Designing a minibinder for acetylglutamate kinase

The target is acetylglutamate kinase from Eubacteriales, possibly a single domain of it: MIKLQNTIPLERRYTFEELNILTNLIMLWNRYAIWTRSLMISTFLDLPQDEAIRKRLYDLPLEFYNTLRVFFGERIAQEFSNYFQKHLVLQAQLNQALSNQDQEGADQFTMDLYQNADEIAAFLGQFPYWEEAMWKQYLYNDITLYLQEARAYLAGDYESEIEIYERILLNATDLGEYMTRGILGF

The starting binder: MKRKKVARKILERLVEYGKEEDEFIYRLARTALEVAGDDEDLAEDIAKSFYEIARERGTAEVIEEVLEE

In silico complex, binder last:
Amino acid sequence: MIKLQNTIPLERRYTFEELNILTNLIMLWNRYAIWTRSLMISTFLDLPQDEAIRKRLYDLPLEFYNTLRVFFGERIAQEFSNYFQKHLVLQAQLNQALSNQDQEGADQFTMDLYQNADEIAAFLGQFPYWEEAMWKQYLYNDITLYLQEARAYLAGDYESEIEIYERILLNATDLGEYMTRGILGF
Amino acid sequence: MKRKKVARKILERLVEYGKEEDEFIYRLARTALEVAGDDEDLAEDIAKSFYEIARERGTAEVIEEVLEE
């Protein structure tokens, strides 16, 4: 007898309320990916809407704060928001260094991004249903893909940039799901 | 009753209620207690947020019972 595969999902079934949390967090992490790409392109092309894009992107720490405080209170939500805002600032600095062909600066901000990811992963890893290693894996994947996307764009390899961007969006969905699982305690 | 002791008691009561009546509340309150640990200020901070959740779900009377003790 050949089993086709045990394809029963390992994820648990969501109630309506749990699905709303999942959907919101997937949306927030995807908005992060969308607006960080918009900022990257705006910086590389010196577009006039760069400041408006920055303003929209920097609303996301507050949006994560407002979601997380419901479950963990304001102190924890504020700490995450601070780490997340630092991440956004570092990405903007990386964009500027790459745009200026400042390889030393780009290398430094890349290292700072991985260090920030370590801080986020260590912070979230204190919670009973999140693992530091899993957070590090997802956050490192985002940083690595972002740098690869930026370099592909600067090289004029737009097909590769878009393919990498699709992977970034899939990773953002995984981030939203993983954040949700730790909130829901499974 | 001191506010901080009330906060932890609210979370504990929500765990008890949730075990029997609402798995969603149970898991959230269980996670909140584990997160708070021995930090009474954090327990108070989290418990305030749970009152809002309980009100939306029609379970605010569980919290109000503890507050009247």

All structures and binding effects described here are computed predictions rather than measurements.

Keep, cut or indifferent: what is the call on changing the binder from R to K at position 27, V to T at 35 and A to E at 60? The starting design has no reliable pose, so its contacts are unknown.

Keep; predicted binding improves greatly, and this mutant becomes the incumbent. A defined complex appears, with K27 forming a salt bridge to the target's E18 and T35 resting on its F127, while E60 makes no lasting contact. The helix 2 pair is the likelier cause, though neither edit is tested alone.

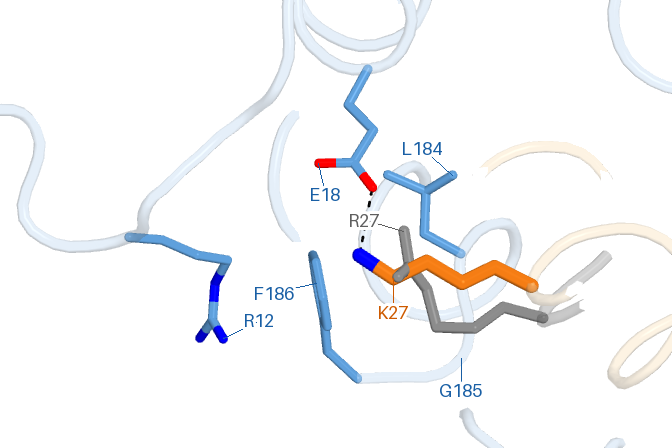
R to K at position 27 near the target's E18 and L184, with the old side chain gray, the new one orange and target residues blue. Each close-up shows one of several predicted models, with close polar atoms joined by dashes; the text follows the consensus of the predictions, so the two can differ.

Is Y to H at position 17, T to V at 31 and R to Q at 57 an upgrade? Y17 has no steady contact, T31 meets the target's F72, Y129 and I183 backbone, and R57 pairs with its E17.

Yes, a predicted upgrade, and the new incumbent. V31 keeps both aromatic contacts without threonine's hydrogen bond, Q57 only grazes the target's E17, and H17 stays uninvolved. The binder's R30 also loses a backbone hydrogen bond to the target's L184. A fully nonpolar side chain against those rings may outweigh the lost polar contacts.

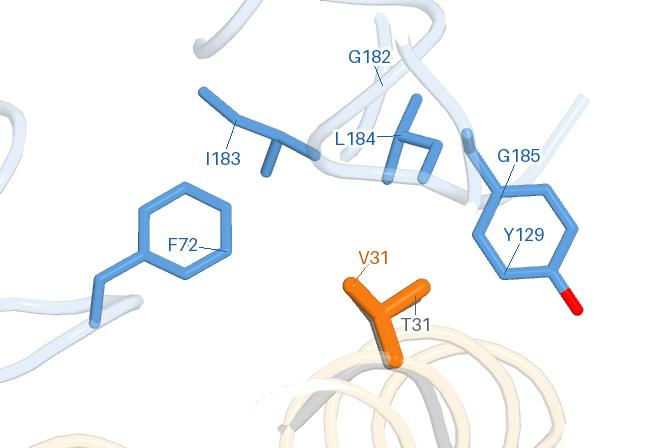
T to V at position 31 beside the target's F72, Y129 and I183.

Does V to F at position 31, I to Q at 46 and E to N at 52 improve or worsen binding? V31 and I46 both lean on the target's F72, and E52 forms a salt bridge with its R69.

The prediction is much worse, with no trustworthy pose. Phenylalanine may crowd the site, glutamine brings a polar group to a greasy contact, and asparagine lacks the charge that pairs with arginine.

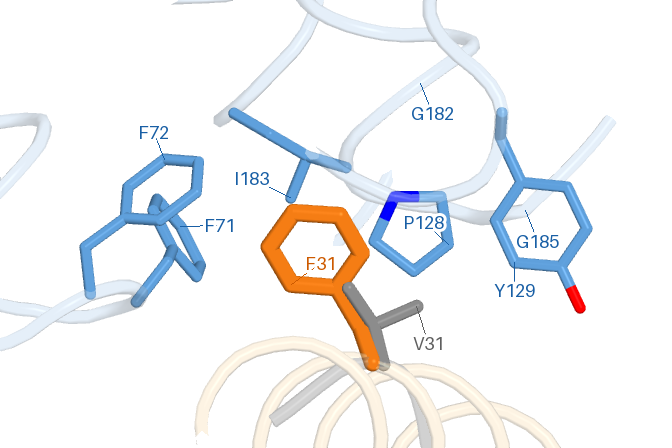
V to F at position 31 near the target's F72, Y129 and I183.

What is the call on R to E at position 3, E to K at 21 and K to R at 27? Only K27 holds the target steadily, through E18.

Cut; modelled binding worsens. R27 keeps the salt bridge and adds packing on the target's E18 and F186, so the contacts do not explain the decline. The two charge reversals in helix 1 could also matter.

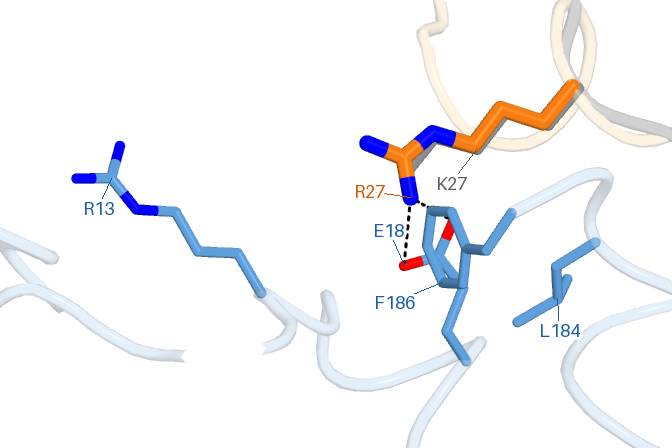
K to R at position 27 near the target's E18 and F186.

Does R to F at position 30, E to M at 34 and D to L at 45 beat the incumbent? All three old residues make hydrogen bonds to the target: R30 to the G185 backbone, E34 to Y129, and D45 to the E74 and R75 backbone.

No, it is a large predicted downgrade, and the pose becomes uncertain. Hydrophobic replacements cannot reproduce these bonds, which probably help set the binder's orientation.

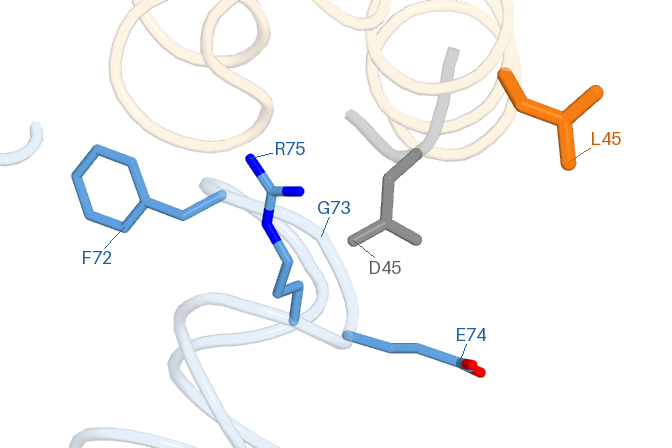
D to L at position 45, laid onto the incumbent's pose beside the target's E74 and R75.

Can you tell whether F to E at position 24, K to R at 27 and I to V at 53 helps or hurts? F24 covers the target's E17, E18 and I21, K27 pairs with its E18, and I53 touches its V70.

It hurts badly in the model, leaving no dependable pose. Putting a negative charge beside two target glutamates is the obvious suspect, although the shorter valine and the arginine may contribute.

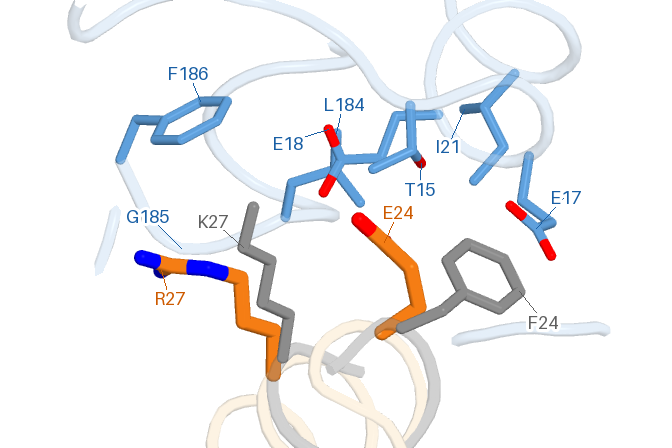
F to E at position 24 and K to R at 27, laid onto the incumbent's pose near the target's E17, E18 and I21.

Would you keep K to L at position 27, I to S at 46 and S to D at 49? K27 pairs with the target's E18, I46 contacts its F72, and S49 sits on its V70 while hydrogen bonding to the R69 backbone.

Cut; expected binding falls sharply, and no clear placement emerges. Leucine cannot form the salt bridge, serine offers little nonpolar surface, and aspartate may be costly to bury against V70.

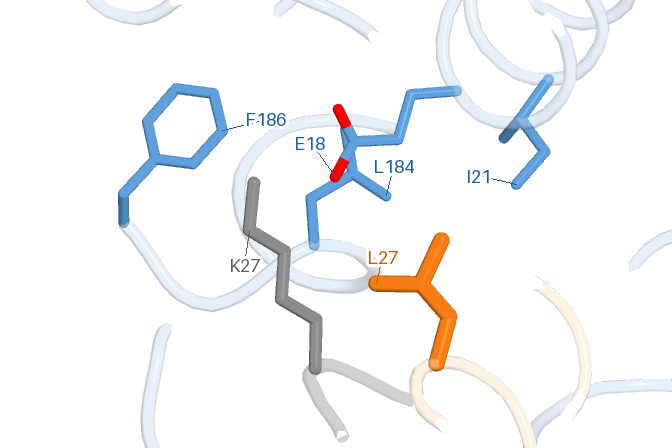
K to L at position 27 near the target's E18, I21 and L184.

Is K to R at position 27, T to V at 35 and E to K at 68 a step up? K27 pairs with the target's E18, T35 lies on its F127, and E68 has no stable partner.

No, a predicted step down. R27 retains the bridge and reaches the target's F186, while V35 touches its F72, F127 and P128. However, the binder's R30 loses its bond to the target's G185, and E34 leaves P128, suggesting a shift of helix 2. Arginine at 27 keeps appearing in poorer designs, though always alongside other edits.

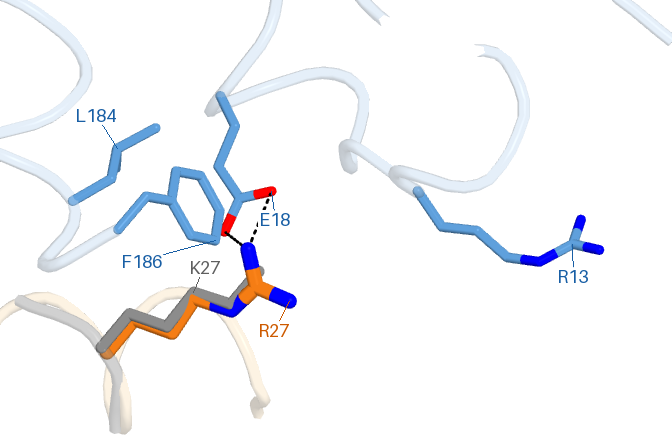
K to R at position 27 with the target's R13, E18 and F186.

Is binding better or worse with L to I at position 28, A to L at 32 and D to L at 39? L28 nestles against the target's F71 and I183, A32 brushes its F71, and D39, in a loop, pairs with its R75.

Far worse, by prediction, with the pose unresolved. The salt bridge becomes impossible, and a differently branched residue at 28 with a larger one at 32 may fit poorly around F71.

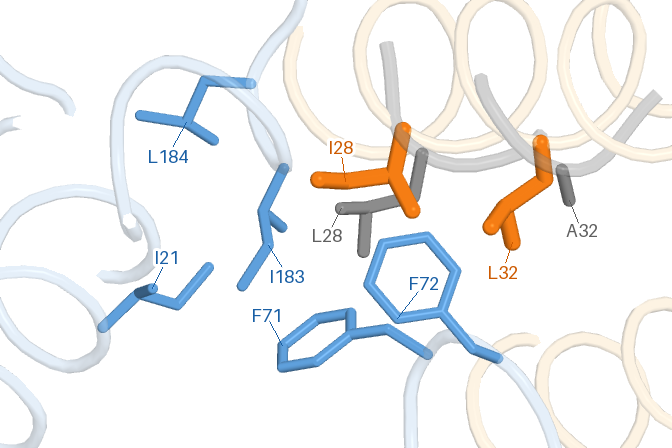
L to I at position 28 and A to L at 32 near the target's F71 and I183.

What is your verdict on F to L at position 24, R to Q at 30 and E to L at 52? F24 lies across the target's E17, E18 and I21, R30 bonds to its G185 backbone, and E52 pairs with its R69.

Cut; computed binding drops steeply, without a credible pose. A smaller packing surface, a shorter hydrogen bond donor and a missing charge could each be responsible.

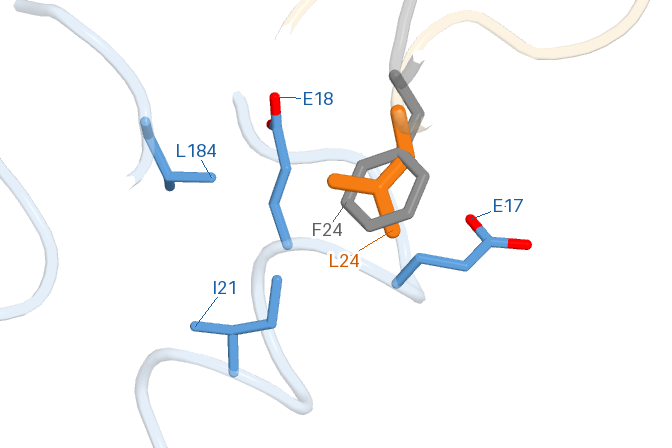
F to L at position 24 beside the target's E17, E18 and I21.

Is K to E at position 5, A to V at 54 and T to A at 59 an upgrade over the incumbent? None of these residues touches the target consistently.

Yes, it is predicted to be an upgrade, and it takes over as the incumbent. The new residues make no steady target contact either. An effect on the binder's own fold or overall charge is possible, but the contacts give no explanation.

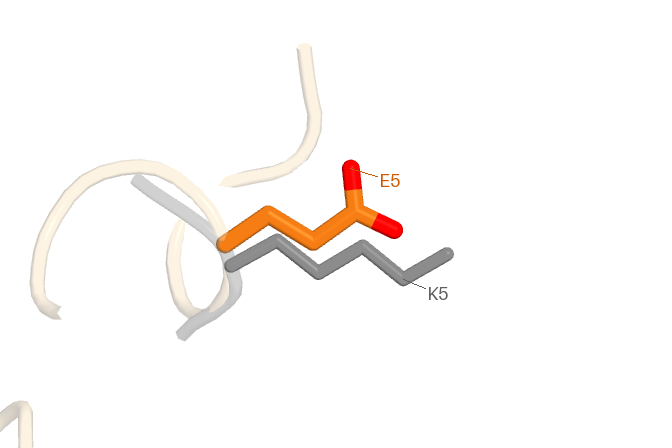
K to E at position 5, with no target residue close enough to draw.

Does F to Y at position 24, V to T at 31 and D to E at 45 strengthen or weaken binding? F24 now rests on the target's E17 and I21, V31 on its F72 and Y129, and D45 bonds to its E74 and R75 backbone.

It weakens predicted binding greatly. Y24 keeps its contacts and E45 gains a salt bridge with the target's R75, but T31 loses F72. Elsewhere, the binder's T35 and F50 gain aromatic contacts, while L28 loses the target's I183 and E52 its bridge to R69. The longer acid may displace the binder, and the result again hints that 31 prefers valine.

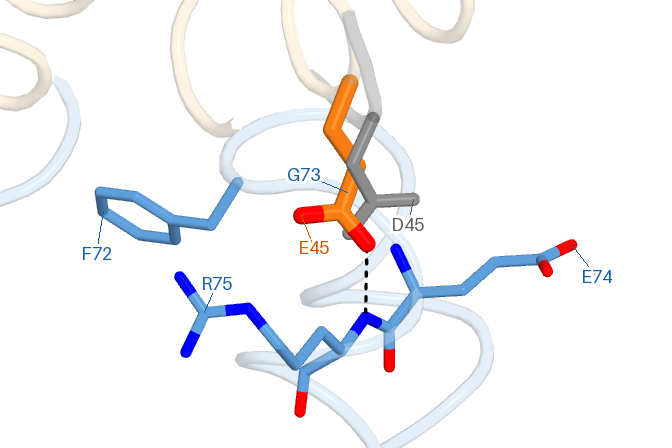
D to E at position 45 beside the target's G73, E74 and R75.

Keep or cut E to V at position 34, L to A at 42 and D to N at 45? E34 touches the target's P128 and bonds to its Y129, L42 lies against its R75 and I76, and D45 grips the E74 and R75 backbone.

Cut; predicted binding is much poorer, and no reliable pose remains. Valine cannot bond to the tyrosine and alanine probably leaves a gap, so the asparagine cannot be judged separately.

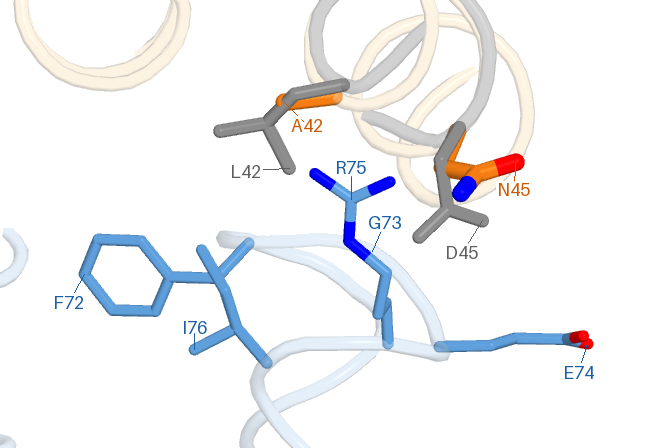
L to A at position 42 and D to N at 45, laid onto the incumbent's pose near the target's E74, R75 and I76.

Does F to L at position 24, D to N at 45 and F to Y at 50 outdo the incumbent? F24 contacts the target's E17 and I21, D45 bonds to the backbone close to its negatively charged E74, and F50 skims its V70.

No, the model shows a large downgrade. N45 keeps the backbone bonds and removes the like-charge pairing, and Y50 reaches the target's F71. But L24 loses I21, N45 stops packing on E74, and the binder's E23 comes near the target's E18. Lost packing and fresh repulsion may explain it, and a neutral amide may also accept hydrogen bonds less strongly than aspartate.

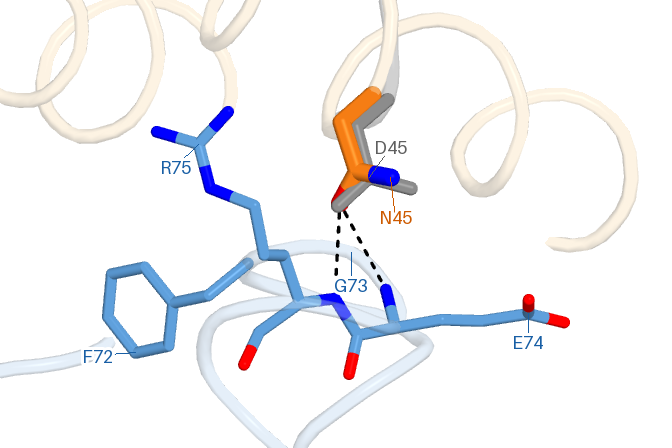
D to N at position 45 beside the target's G73, E74 and R75.

Will V to F at position 31, I to Q at 46 and S to A at 49 help or harm binding? V31 and I46 share the target's F72, and S49 bonds to its R69 backbone.

The predicted harm is large, and the pose is lost. The same edits at 31 and 46 fared as badly before with a different companion, which points toward the packing around F72. Alanine also removes serine's hydroxyl.

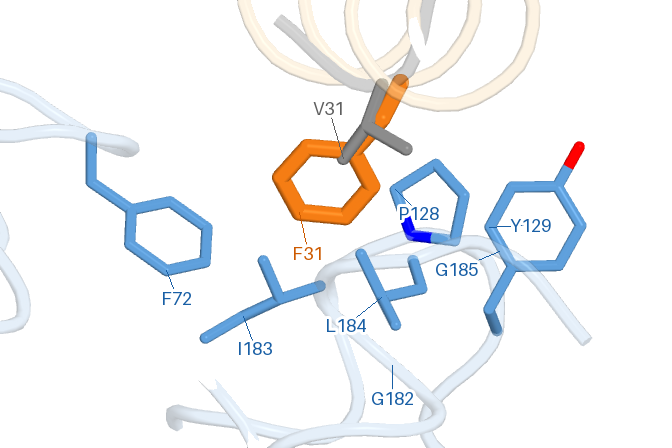
V to F at position 31 near the target's F72, P128 and Y129.

What is the call on L to R at position 28, E to W at 34 and S to Y at 49? L28 meets the target's F71 and I183, E34 its P128 and Y129, and S49 its R69 and V70.

Cut; modelled binding worsens greatly, with no settled placement. Arginine brings charge to a hydrophobic patch, and the two large rings probably overfill their sites.

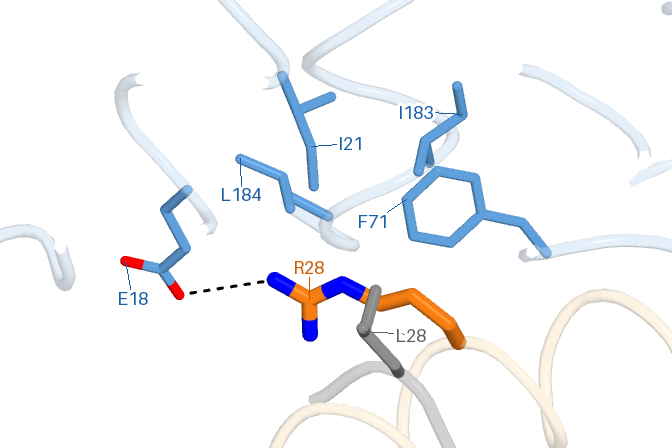
L to R at position 28 near the target's I21, F71 and I183.

Is L to R at position 28, L to Y at 42 and I to V at 46 an upgrade? These residues lie against the target's F71 and I183, R75 and I76, and F72, respectively.

No, a severe predicted downgrade, lacking a convincing pose. Burying arginine is again suspect, while tyrosine may be too bulky and valine too short.

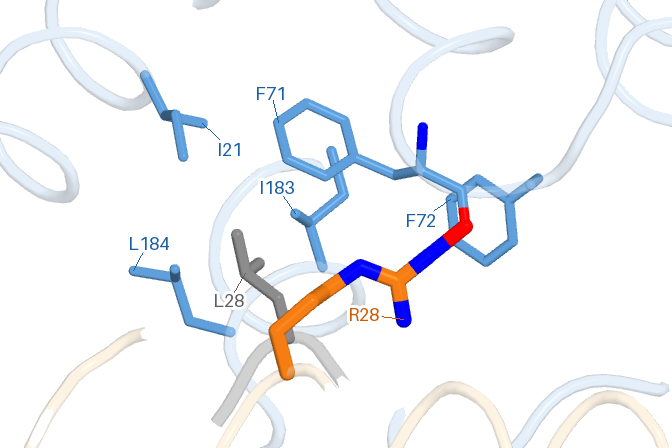
L to R at position 28 with the target's F71, F72 and I183.

Can you tell whether D to E at position 45, I to A at 46 and E to D at 61 improves or worsens binding? D45 holds the target's E74 and R75 backbone, I46 meets its F72, and E61 has no regular contact.

Predicted binding worsens sharply, and the pose is indeterminate. Alanine probably leaves F72 poorly covered, and glutamate at 45 again accompanies a large loss.

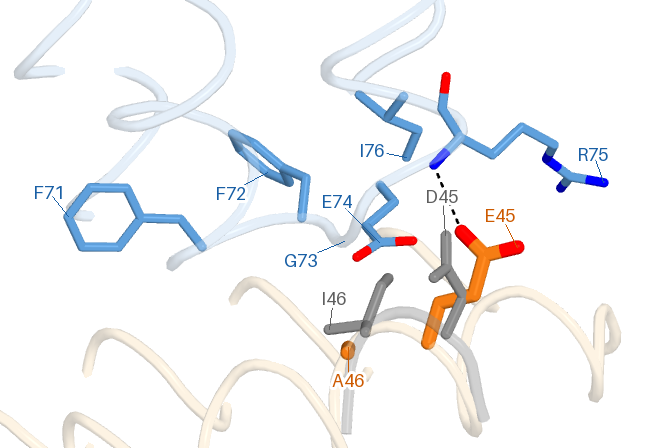
D to E at position 45 and I to A at 46 near the target's F72, E74 and R75.

The best design is the incumbent carrying K27, T35 and E60, then H17, V31 and Q57, then E5, V54 and A59. It has a confidently modelled interface and is predicted to bind far better than the start: MKRKEVARKILERLVEHGKEEDEFIYKLARVALETAGDDEDLAEDIAKSFYEIVREQGAEEVIEEVLEE

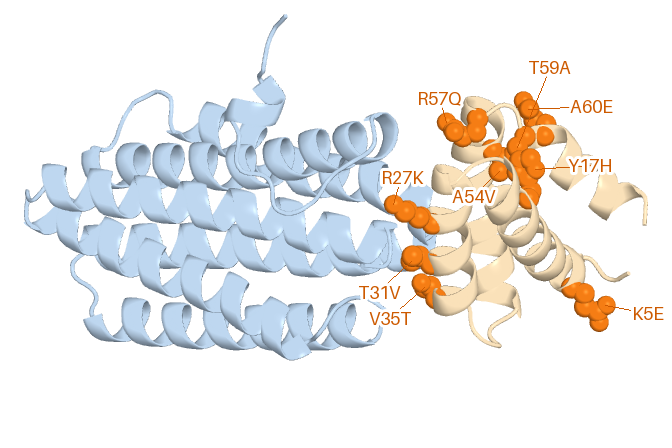
The whole final complex, with the target pale blue, the binder pale orange and side chains that differ from the start as orange spheres.

What does this target want from a binder? The predictions favor closely sized hydrophobic side chains on helices 2 and 3. Pairing binder with target, these are F24 on E17 and I21, L28 on F71 and I183, V31 on F72 and Y129, L42 on R75 and I76, I46 on F72, and I53 on V70, with the small T35 on F127.

Around them, the predictions favor salt bridges from the binder's K27, D39 and E52 to the target's E18, R75 and R69. Hydrogen bonds run from the binder's R30 and E34 to Y129, and from its R30, D45 and S49 to the target's backbone, with aspartate apparently preferred at 45 despite the nearby E74.

The models argue against charges or misfitting shapes in the hydrophobic patch, nonpolar replacements for the polar anchors, and acids near the target's E17 and E18. Extra contacts alone do not ensure better predicted binding. Because every mutant combines edits, each single-position preference remains an inference.